The surface this nanobody covers is a patch of β-strands and neighbouring loops, where exposed hydrophobic side chains lie among charged ones, most of them acidic. It belongs to the Obg domain of the GTPase Obg from Picosynechococcus sp.

Target sequence: MQFIDHAEIEVIAGKGGDGIVAFRREKYVPAGGPAGGNGGWGGSVIFRAEENLQTLLDFRYARTFKAQDGERGGPNNCTGASGEDLIVDVPCGTVIYDRETDEEIGDLVFHGQIFCVAKGGKGGLGNKHFLSNKNRAPEYALPGLEGEIKQLRLELKLL

Starting nanobody sequence: EVQLVESGGGVVQPGGSLRLSCAASGFTFGPYTMYWYRQAAGIERELIASIAILGRTDYVDSVKGRFTISRDNSENTMYLQMNSLRAEDTGLYYCAALTDRNGIKRTYWGQGTLVTVSS

Co-folded model of the target and the binder:
Amino acid sequence: MQFIDHAEIEVIAGKGGDGIVAFRREKYVPAGGPAGGNGGWGGSVIFRAEENLQTLLDFRYARTFKAQDGERGGPNNCTGASGEDLIVDVPCGTVIYDRETDEEIGDLVFHGQIFCVAKGGKGGLGNKHFLSNKNRAPEYALPGLEGEIKQLRLELKLL
Amino acid sequence: EVQLVESGGGVVQPGGSLRLSCAASGFTFGPYTMYWYRQAAGIERELIASIAILGRTDYVDSVKGRFTISRDNSENTMYLQMNSLRAEDTGLYYCAALTDRNGIKRTYWGQGTLVTVSS
Repeated sequence: MQFIDHAEIEVIAGKGGDGIVAFRREKYVPAGGPAGGNGGWGGSVIFRAEENLQTLLDFRYARTFKAQDGERGGPNNCTGASGEDLIVDVPCGTVIYDRETDEEIGDLVFHGQIFCVAKGGKGGLGNKHFLSNKNRAPEYALPGLEGEIKQLRLELKLL
Repeated sequence: EVQLVESGGGVVQPGGSLRLSCAASGFTFGPYTMYWYRQAAGIERELIASIAILGRTDYVDSVKGRFTISRDNSENTMYLQMNSLRAEDTGLYYCAALTDRNGIKRTYWGQGTLVTVSS
């Protein structure tokens, strides 16, 4: 088995889902109140130390890791589903560096230890959140926020 | 054997409280998002609360402010604190665990614990 003790990868957390503009539809009522739901959170990328991994070899073939985006909000105040977090296993003894700043940002030592390397984006607000006495029919919503995107260097520590 | 086991169900008066537990054996909770579902007689199972791997919680509107989900990964146990219980909270409560590890999704279900809210 080939031994690889460093790798360069990209991690992409999920984008938050957009909030939407929607209104309640009622028979014989020309304008219903706002009912657009929020978007869900984007999923995070999380590293987990795994004692049965001894090398970074897998990262020669899989170099980009993307967690799921959150879903858009729905009508009738329906909040969009949050995106699932992505767990990426790494060997125990893996140290994580930010490639742009060259800073050590994490150190995974023990089996089962987790570390969030990229946080998912917050879901956007649907038009229901903008109802006020001055605006009974808001026609806007906020988009979801981008998740974190990071360029990482992974290194295995020797004793 | 992988199992999720719920406990803490029972009979309680309206306005009362219960604390449900969901304990795992055969796997560890750490890399899982945990869920509570409930099923009233004659209707479909509904998701009511979730807690993500890093602790973010989500609730359906009907239980917000009354129910609190939490997890203790060192004990492999998830909880649902239910306050201000109402008759419509009666049902079978299930826990579930879901993970996406290296692109592989796994889901486990418990068998449920019964909650009855009656005067």

The structures and the effects of the mutations all come from computation, and none was measured in an experiment. Residues are numbered sequentially along each chain, not by an antibody scheme. Every mutation is in the binder, and each variant is compared with its parent, the best design up to that point.

Q: What does Ile53Asn do in CDR2?

A: It is predicted to destabilize the complex greatly. In the parent, Ile53 rests against target Ile46, Asp85 and Ile87, whereas the variant cannot be placed reliably on the target. A polar amide is probably a poor partner for two isoleucines, whose side chains offer it no hydrogen bonds.

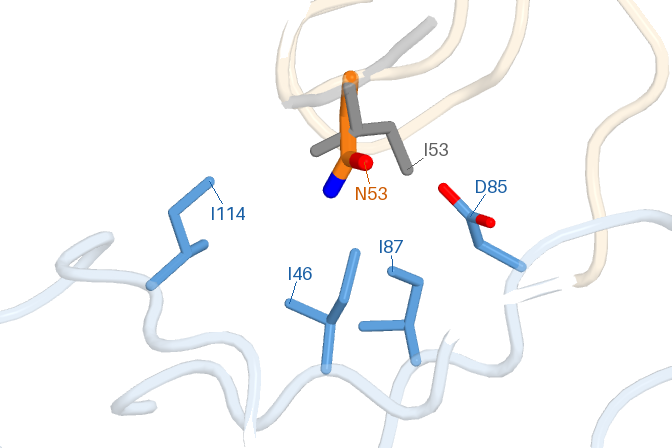
Ile53Asn, with the old side chain in gray, the new one in orange, and target Ile46, Asp85, Ile87 and Ile114 in blue. These views use one predicted model apiece and draw its polar contacts as dashes; some don't hold up in repeat predictions, and the text doesn't count them.

Q: How does Ala52Leu, one position earlier, fare?

A: It ranks far worse. Ala52 only grazes target Asp85, and with leucine the model finds no convincing binding arrangement. There may be too little room here for a larger side chain, so the alanine stays.

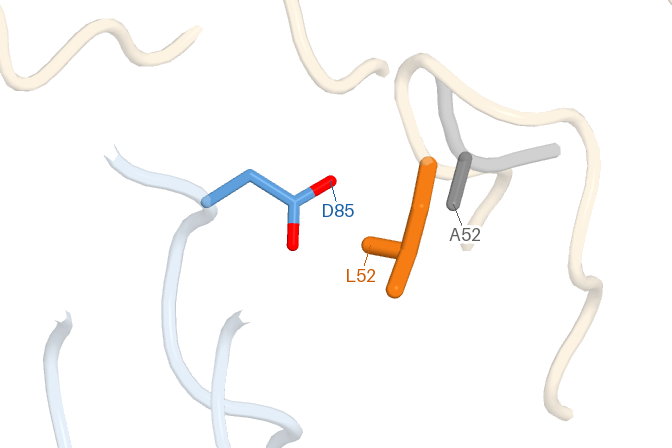
Ala52Leu beside target Asp85.

Q: What happens with Arg56Tyr/Asp58Ser, both in CDR2?

A: The pair is predicted to destabilize the complex severely. The parent's Arg56 lies against target Trp41, and its Asp58 brushes target Ser82. Arginine can pair favorably with an aromatic ring, but the variant has no dependable structure, and either mutation could be responsible.

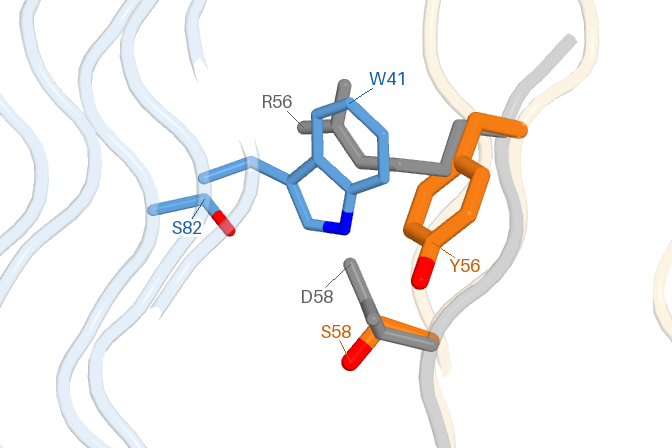
Arg56Tyr/Asp58Ser laid onto the parent's pose, with target Trp41 and Ser82.

Q: What about Pro31Ala/Lys105Tyr, in CDR1 and CDR3?

A: This variant ranks far worse, and its position on the target is uncertain. It replaces a proline that touches target Ile87 and a lysine that forms a salt bridge with target Glu84. The two effects cannot be separated, and the starting design remains the parent.

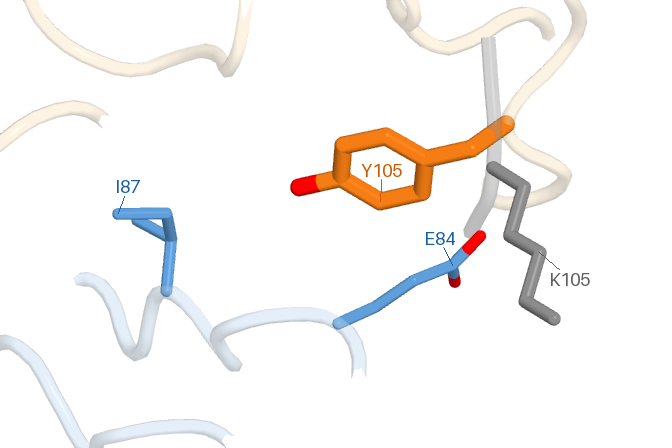
Lys105Tyr laid onto the parent's pose, near target Glu84 and Ile87.

Q: How does Pro31Tyr in CDR1 compare?

A: It is predicted to stabilize the complex and is carried forward. Proline reaches only target Ile87. Tyrosine keeps that contact, extends to target Arg48 and Ile114, and hydrogen-bonds to Arg48 and the backbone of target Gly112. A large ring with a polar tip seems well suited to this mixed surface, even though binder Ile53 loses touch with target Asp85.

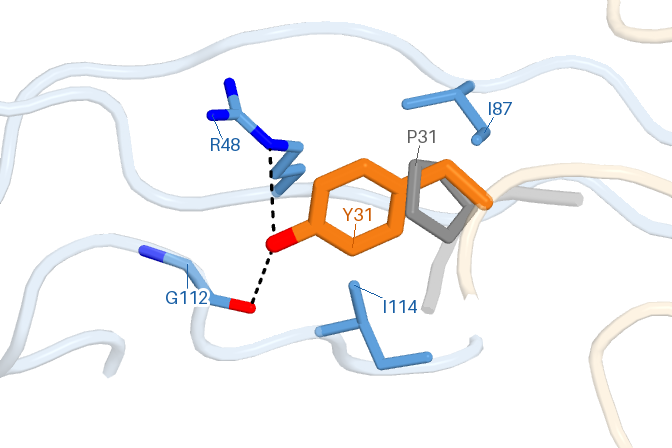
Pro31Tyr among target Arg48, Ile87, Gly112 and Ile114.

Q: What is the effect of Ile53Arg?

A: The variant ranks far worse than the new parent. Ile53 sits against target Ile46 and Ile87, and no trustworthy complex emerges with arginine. As with asparagine, the likely problem is a polar group on a hydrophobic patch, here with added length and a full charge.

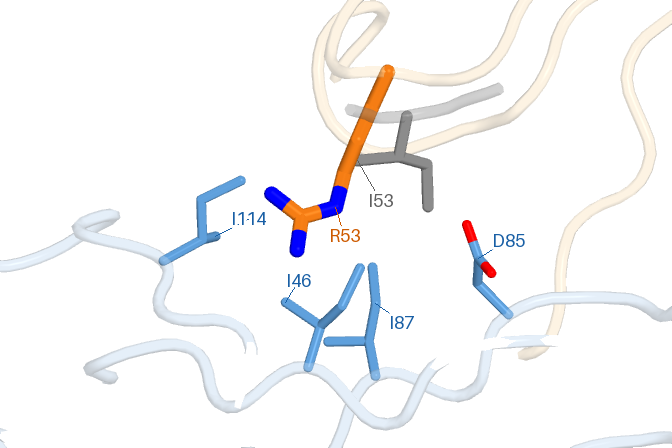
Ile53Arg laid onto the parent's pose, with target Ile46, Asp85, Ile87 and Ile114.

Q: What does Leu98Lys do in CDR3?

A: It ranks better and joins Tyr31 in the parent. Leucine presses against target Glu84, while lysine makes only glancing contact, so direct contacts do not explain the gain. A positive charge may simply be a better neighbour for this acidic loop than a hydrocarbon is.

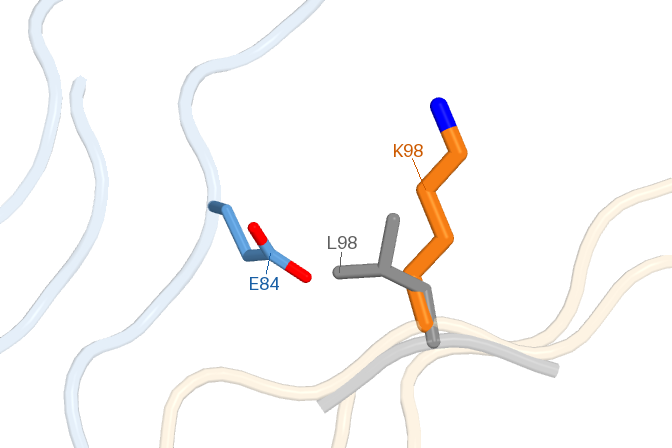
Leu98Lys next to target Glu84.

Q: How does Thr33Asn/Asn102Val, in CDR1 and CDR3, turn out?

A: It is predicted to destabilize the complex greatly, leaving no reliable binding mode. In the parent, Thr33 scarcely reaches target Asp85. Asn102 is much more involved, pairing its backbone with that of target Ile87 and hydrogen-bonding to both the backbone and side chain of target Asp89. Valine's side chain cannot form hydrogen bonds, which makes it the likelier cause, though this variant does not isolate it.

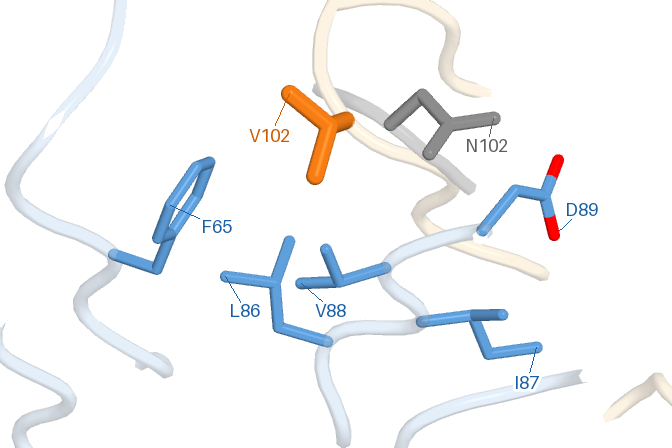
Asn102Val with target Leu86, Ile87, Val88 and Asp89.

Q: What follows from Asp100Glu in CDR3?

A: The variant ranks worse, so aspartate stays. Both residues touch target Leu86, share a backbone hydrogen bond with target Ile87, and put a negative charge near target Glu84. These unchanged contacts leave the cost of the longer side chain unexplained.

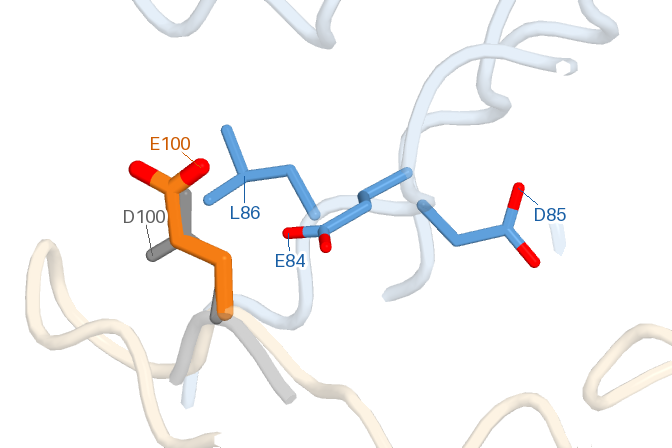
Asp100Glu alongside target Glu84, Asp85 and Leu86.

Q: Where does Tyr31Asp/Asp58Tyr rank?

A: It ranks about level with the parent and is not kept. Asp31 forms a salt bridge with target Arg48 and still touches target Ile87, but gives up tyrosine's contacts with target Gly112 and Ile114. At binder position 58, a hydrogen bond to target Ser82 gives way to one with the backbone of target Thr79, plus packing along Thr79, Gly80 and Ala81. Binder Arg101 also settles against target Asp89. Gains and losses may cancel, or both mutations may be nearly neutral.

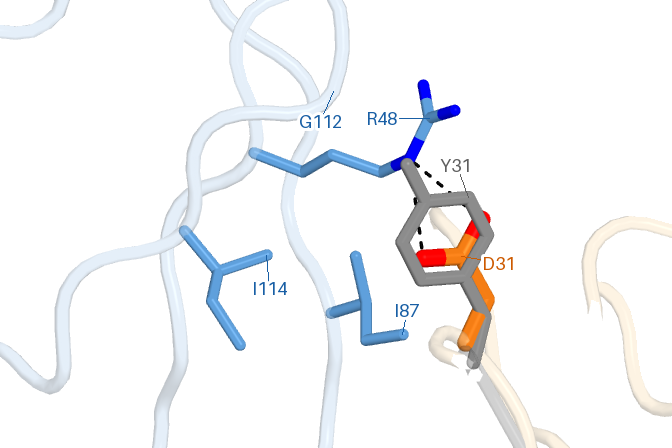
Tyr31Asp with target Arg48, Ile87, Gly112 and Ile114.

Q: And Asp100Thr?

A: It is predicted to destabilize the complex. Threonine keeps the contacts with target Leu86 and Ile87 and replaces the like-charge encounter with target Glu84 by a hydrogen bond, while binder Tyr31 gains packing against target Gly112. All this looks favorable, so the contacts do not account for the result.

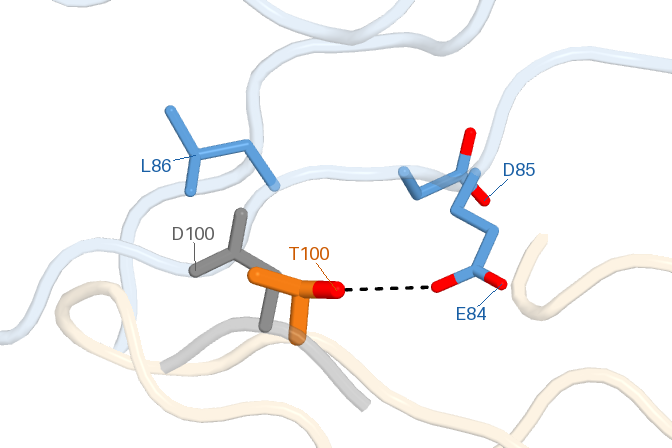
Asp100Thr near target Glu84, Asp85 and Leu86.

Q: What happens with Phe29Leu/Lys105Leu, in CDR1 and CDR3?

A: The pair is predicted to stabilize the complex, and both mutations pass into the parent. Neither leucine makes lasting contact with the target. Phe29 makes none either, and by this stage Lys105 only skims target Glu84.

The effect may be indirect. Binder Tyr35 gains a hydrogen bond to target Glu84, and binder Asp100 no longer sits close to that like charge. Binder Tyr31 shifts its packing from target Ile87 to Gly112, and binder Asp58 loses its hydrogen bond to target Ser82. Neither mutation can be credited alone.

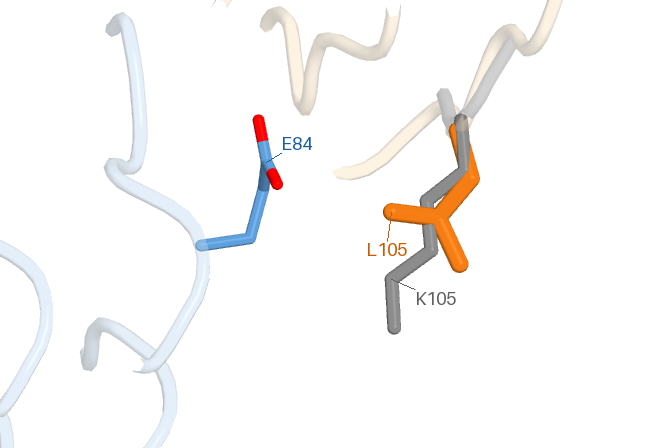
Lys105Leu shown with target Glu84.

Q: How does Ile53Phe/Arg56Tyr fare?

A: It ranks far worse, with no well-defined placement on the target. The parent uses Ile53 against target Ile46 and Ile87, and Arg56 against target Trp41. Phenylalanine is hydrophobic but may be too bulky here. However, Arg56Tyr also appears in an earlier variant that ranks far worse, so the blame cannot be assigned.

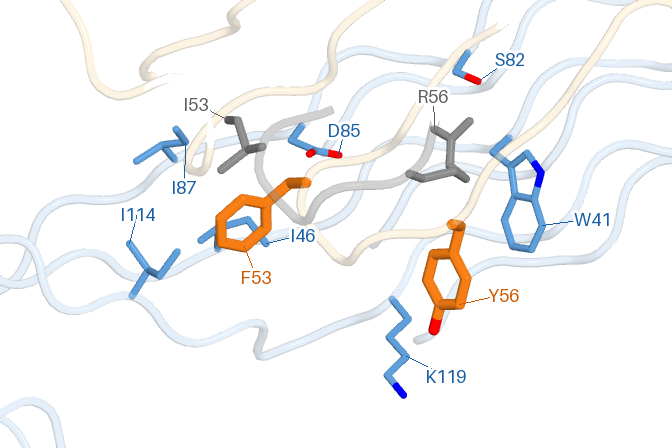
Ile53Phe/Arg56Tyr with target residues including Trp41, Ile46 and Ile87.

Q: What does Arg101Leu do in CDR3?

A: It leaves the ranking essentially unchanged, and the parent keeps arginine. Leucine preserves the packing against target Ile87. It loses the salt bridges to target Glu50 and Asp89, but also removes a positive charge from beside target Arg48. Those effects may offset each other, or the salt bridges may contribute little.

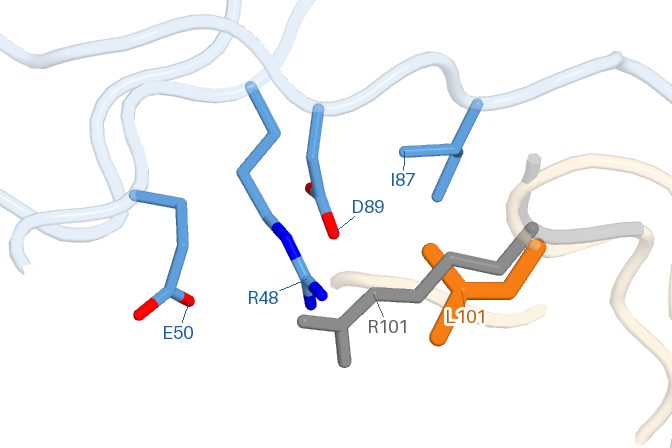
Arg101Leu among target Arg48, Glu50, Ile87 and Asp89.

Q: How does Ile53Leu compare?

A: It ranks worse, though by less than the other variants at this position. Leucine still meets target Ile46 and Ile87, and binder Arg101 gains packing against target Asp89. Hydrophobic character of about the same size appears to preserve the binding mode, while isoleucine's branching nearer the backbone presumably gives the closer fit.

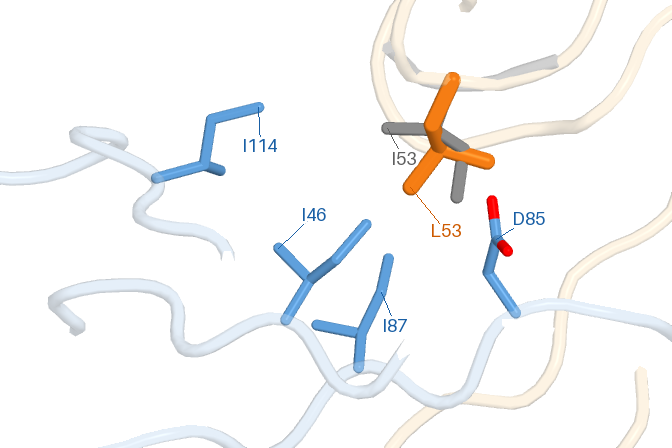
Ile53Leu with target Ile46, Asp85, Ile87 and Ile114.

Q: What is the effect of Asn102Gly?

A: It is predicted to destabilize the complex severely, and no credible docked structure remains. Glycine removes the side chain that lies against target Asp89 and hydrogen-bonds to it. Its flexibility may also loosen the backbone pairing with target Ile87. As a single mutation, it supports the earlier suspicion that Asn102 matters in its own right.

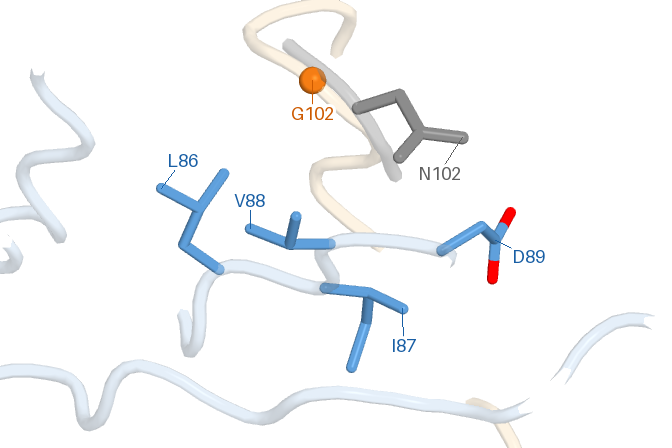
Asn102Gly beside target Leu86, Ile87, Val88 and Asp89.

Q: What about Asp100Ala?

A: This variant ranks worse. The backbone hydrogen bond to target Ile87 survives, but the contact with target Leu86 disappears. That loss cannot explain the position as a whole, since glutamate and threonine keep the contact and also rank worse. Aspartate may help to shape the CDR3 loop.

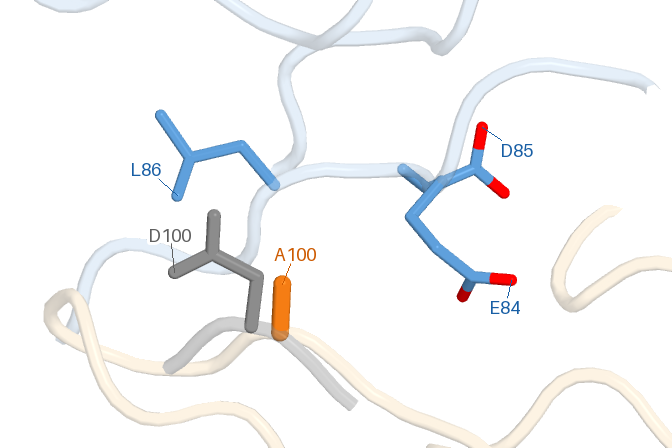
Asp100Ala with target Glu84, Asp85 and Leu86.

Q: How does Lys98Arg turn out?

A: The predicted stability is about the same, so lysine stays. Where lysine hardly reaches target Glu84, arginine lies against it and forms a salt bridge, but binder Tyr35 loses its hydrogen bond to the same residue. One interaction seems to be traded for another.

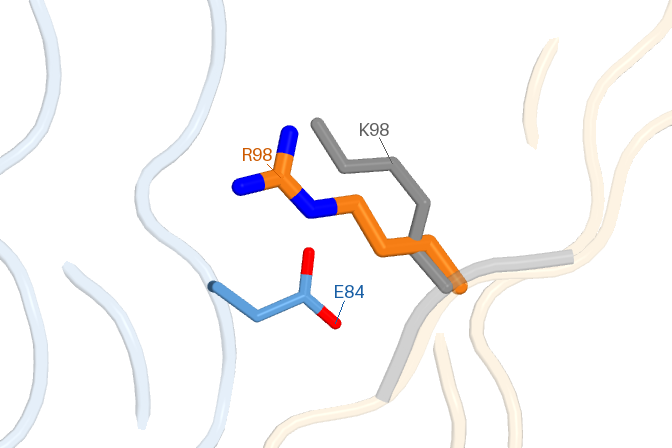
Lys98Arg next to target Glu84.

The best design overall carries Phe29Leu/Pro31Tyr/Leu98Lys/Lys105Leu. It ranks far better than the start, and its interface is predicted with confidence.

Final sequence: EVQLVESGGGVVQPGGSLRLSCAASGFTLGYYTMYWYRQAAGIERELIASIAILGRTDYVDSVKGRFTISRDNSENTMYLQMNSLRAEDTGLYYCAAKTDRNGILRTYWGQGTLVTVSS

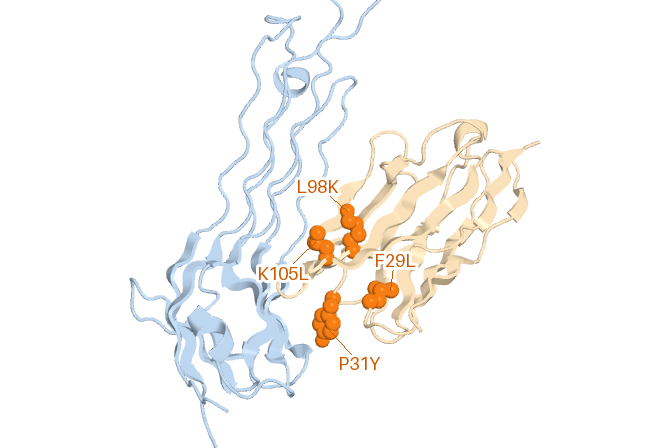
The whole final complex, with the target in pale blue, the binder in pale orange, and the side chains that differ from the start as orange spheres.

For this target, the predictions favor a binder that covers the hydrophobic patch on the strands and pairs its CDR3 backbone with target Ile87. In CDR2, isoleucine is the preferred residue at position 53, against target Ile46 and Ile87. It is flanked by Leu54, never varied, on target Ile46 and Cys116, and by Arg56, varied only in pairs, on target Trp41. In CDR3, Asp100 and Asn102 supply the backbone pairing, and Asn102 also holds target Asp89. Between them, position 101 accepts either arginine or leucine.

Around this core, the predictions favor tyrosine over proline at binder position 31, where it reaches target Arg48, Gly112 and Ile114, although aspartate does about as well when accompanied by Tyr58. Target Glu84 appears best served by polar neighbours: hydrogen bonds from binder Thr33 and Tyr35, and lysine or arginine at position 98. The leucines at 29 and 105 are favored as a pair.

The changes to avoid, according to the predictions, are a polar or charged residue at binder position 53, a bulky one such as leucine at 52, loss of the asparagine at 102, and replacement of the aspartate at 100, even by a residue as similar as glutamate.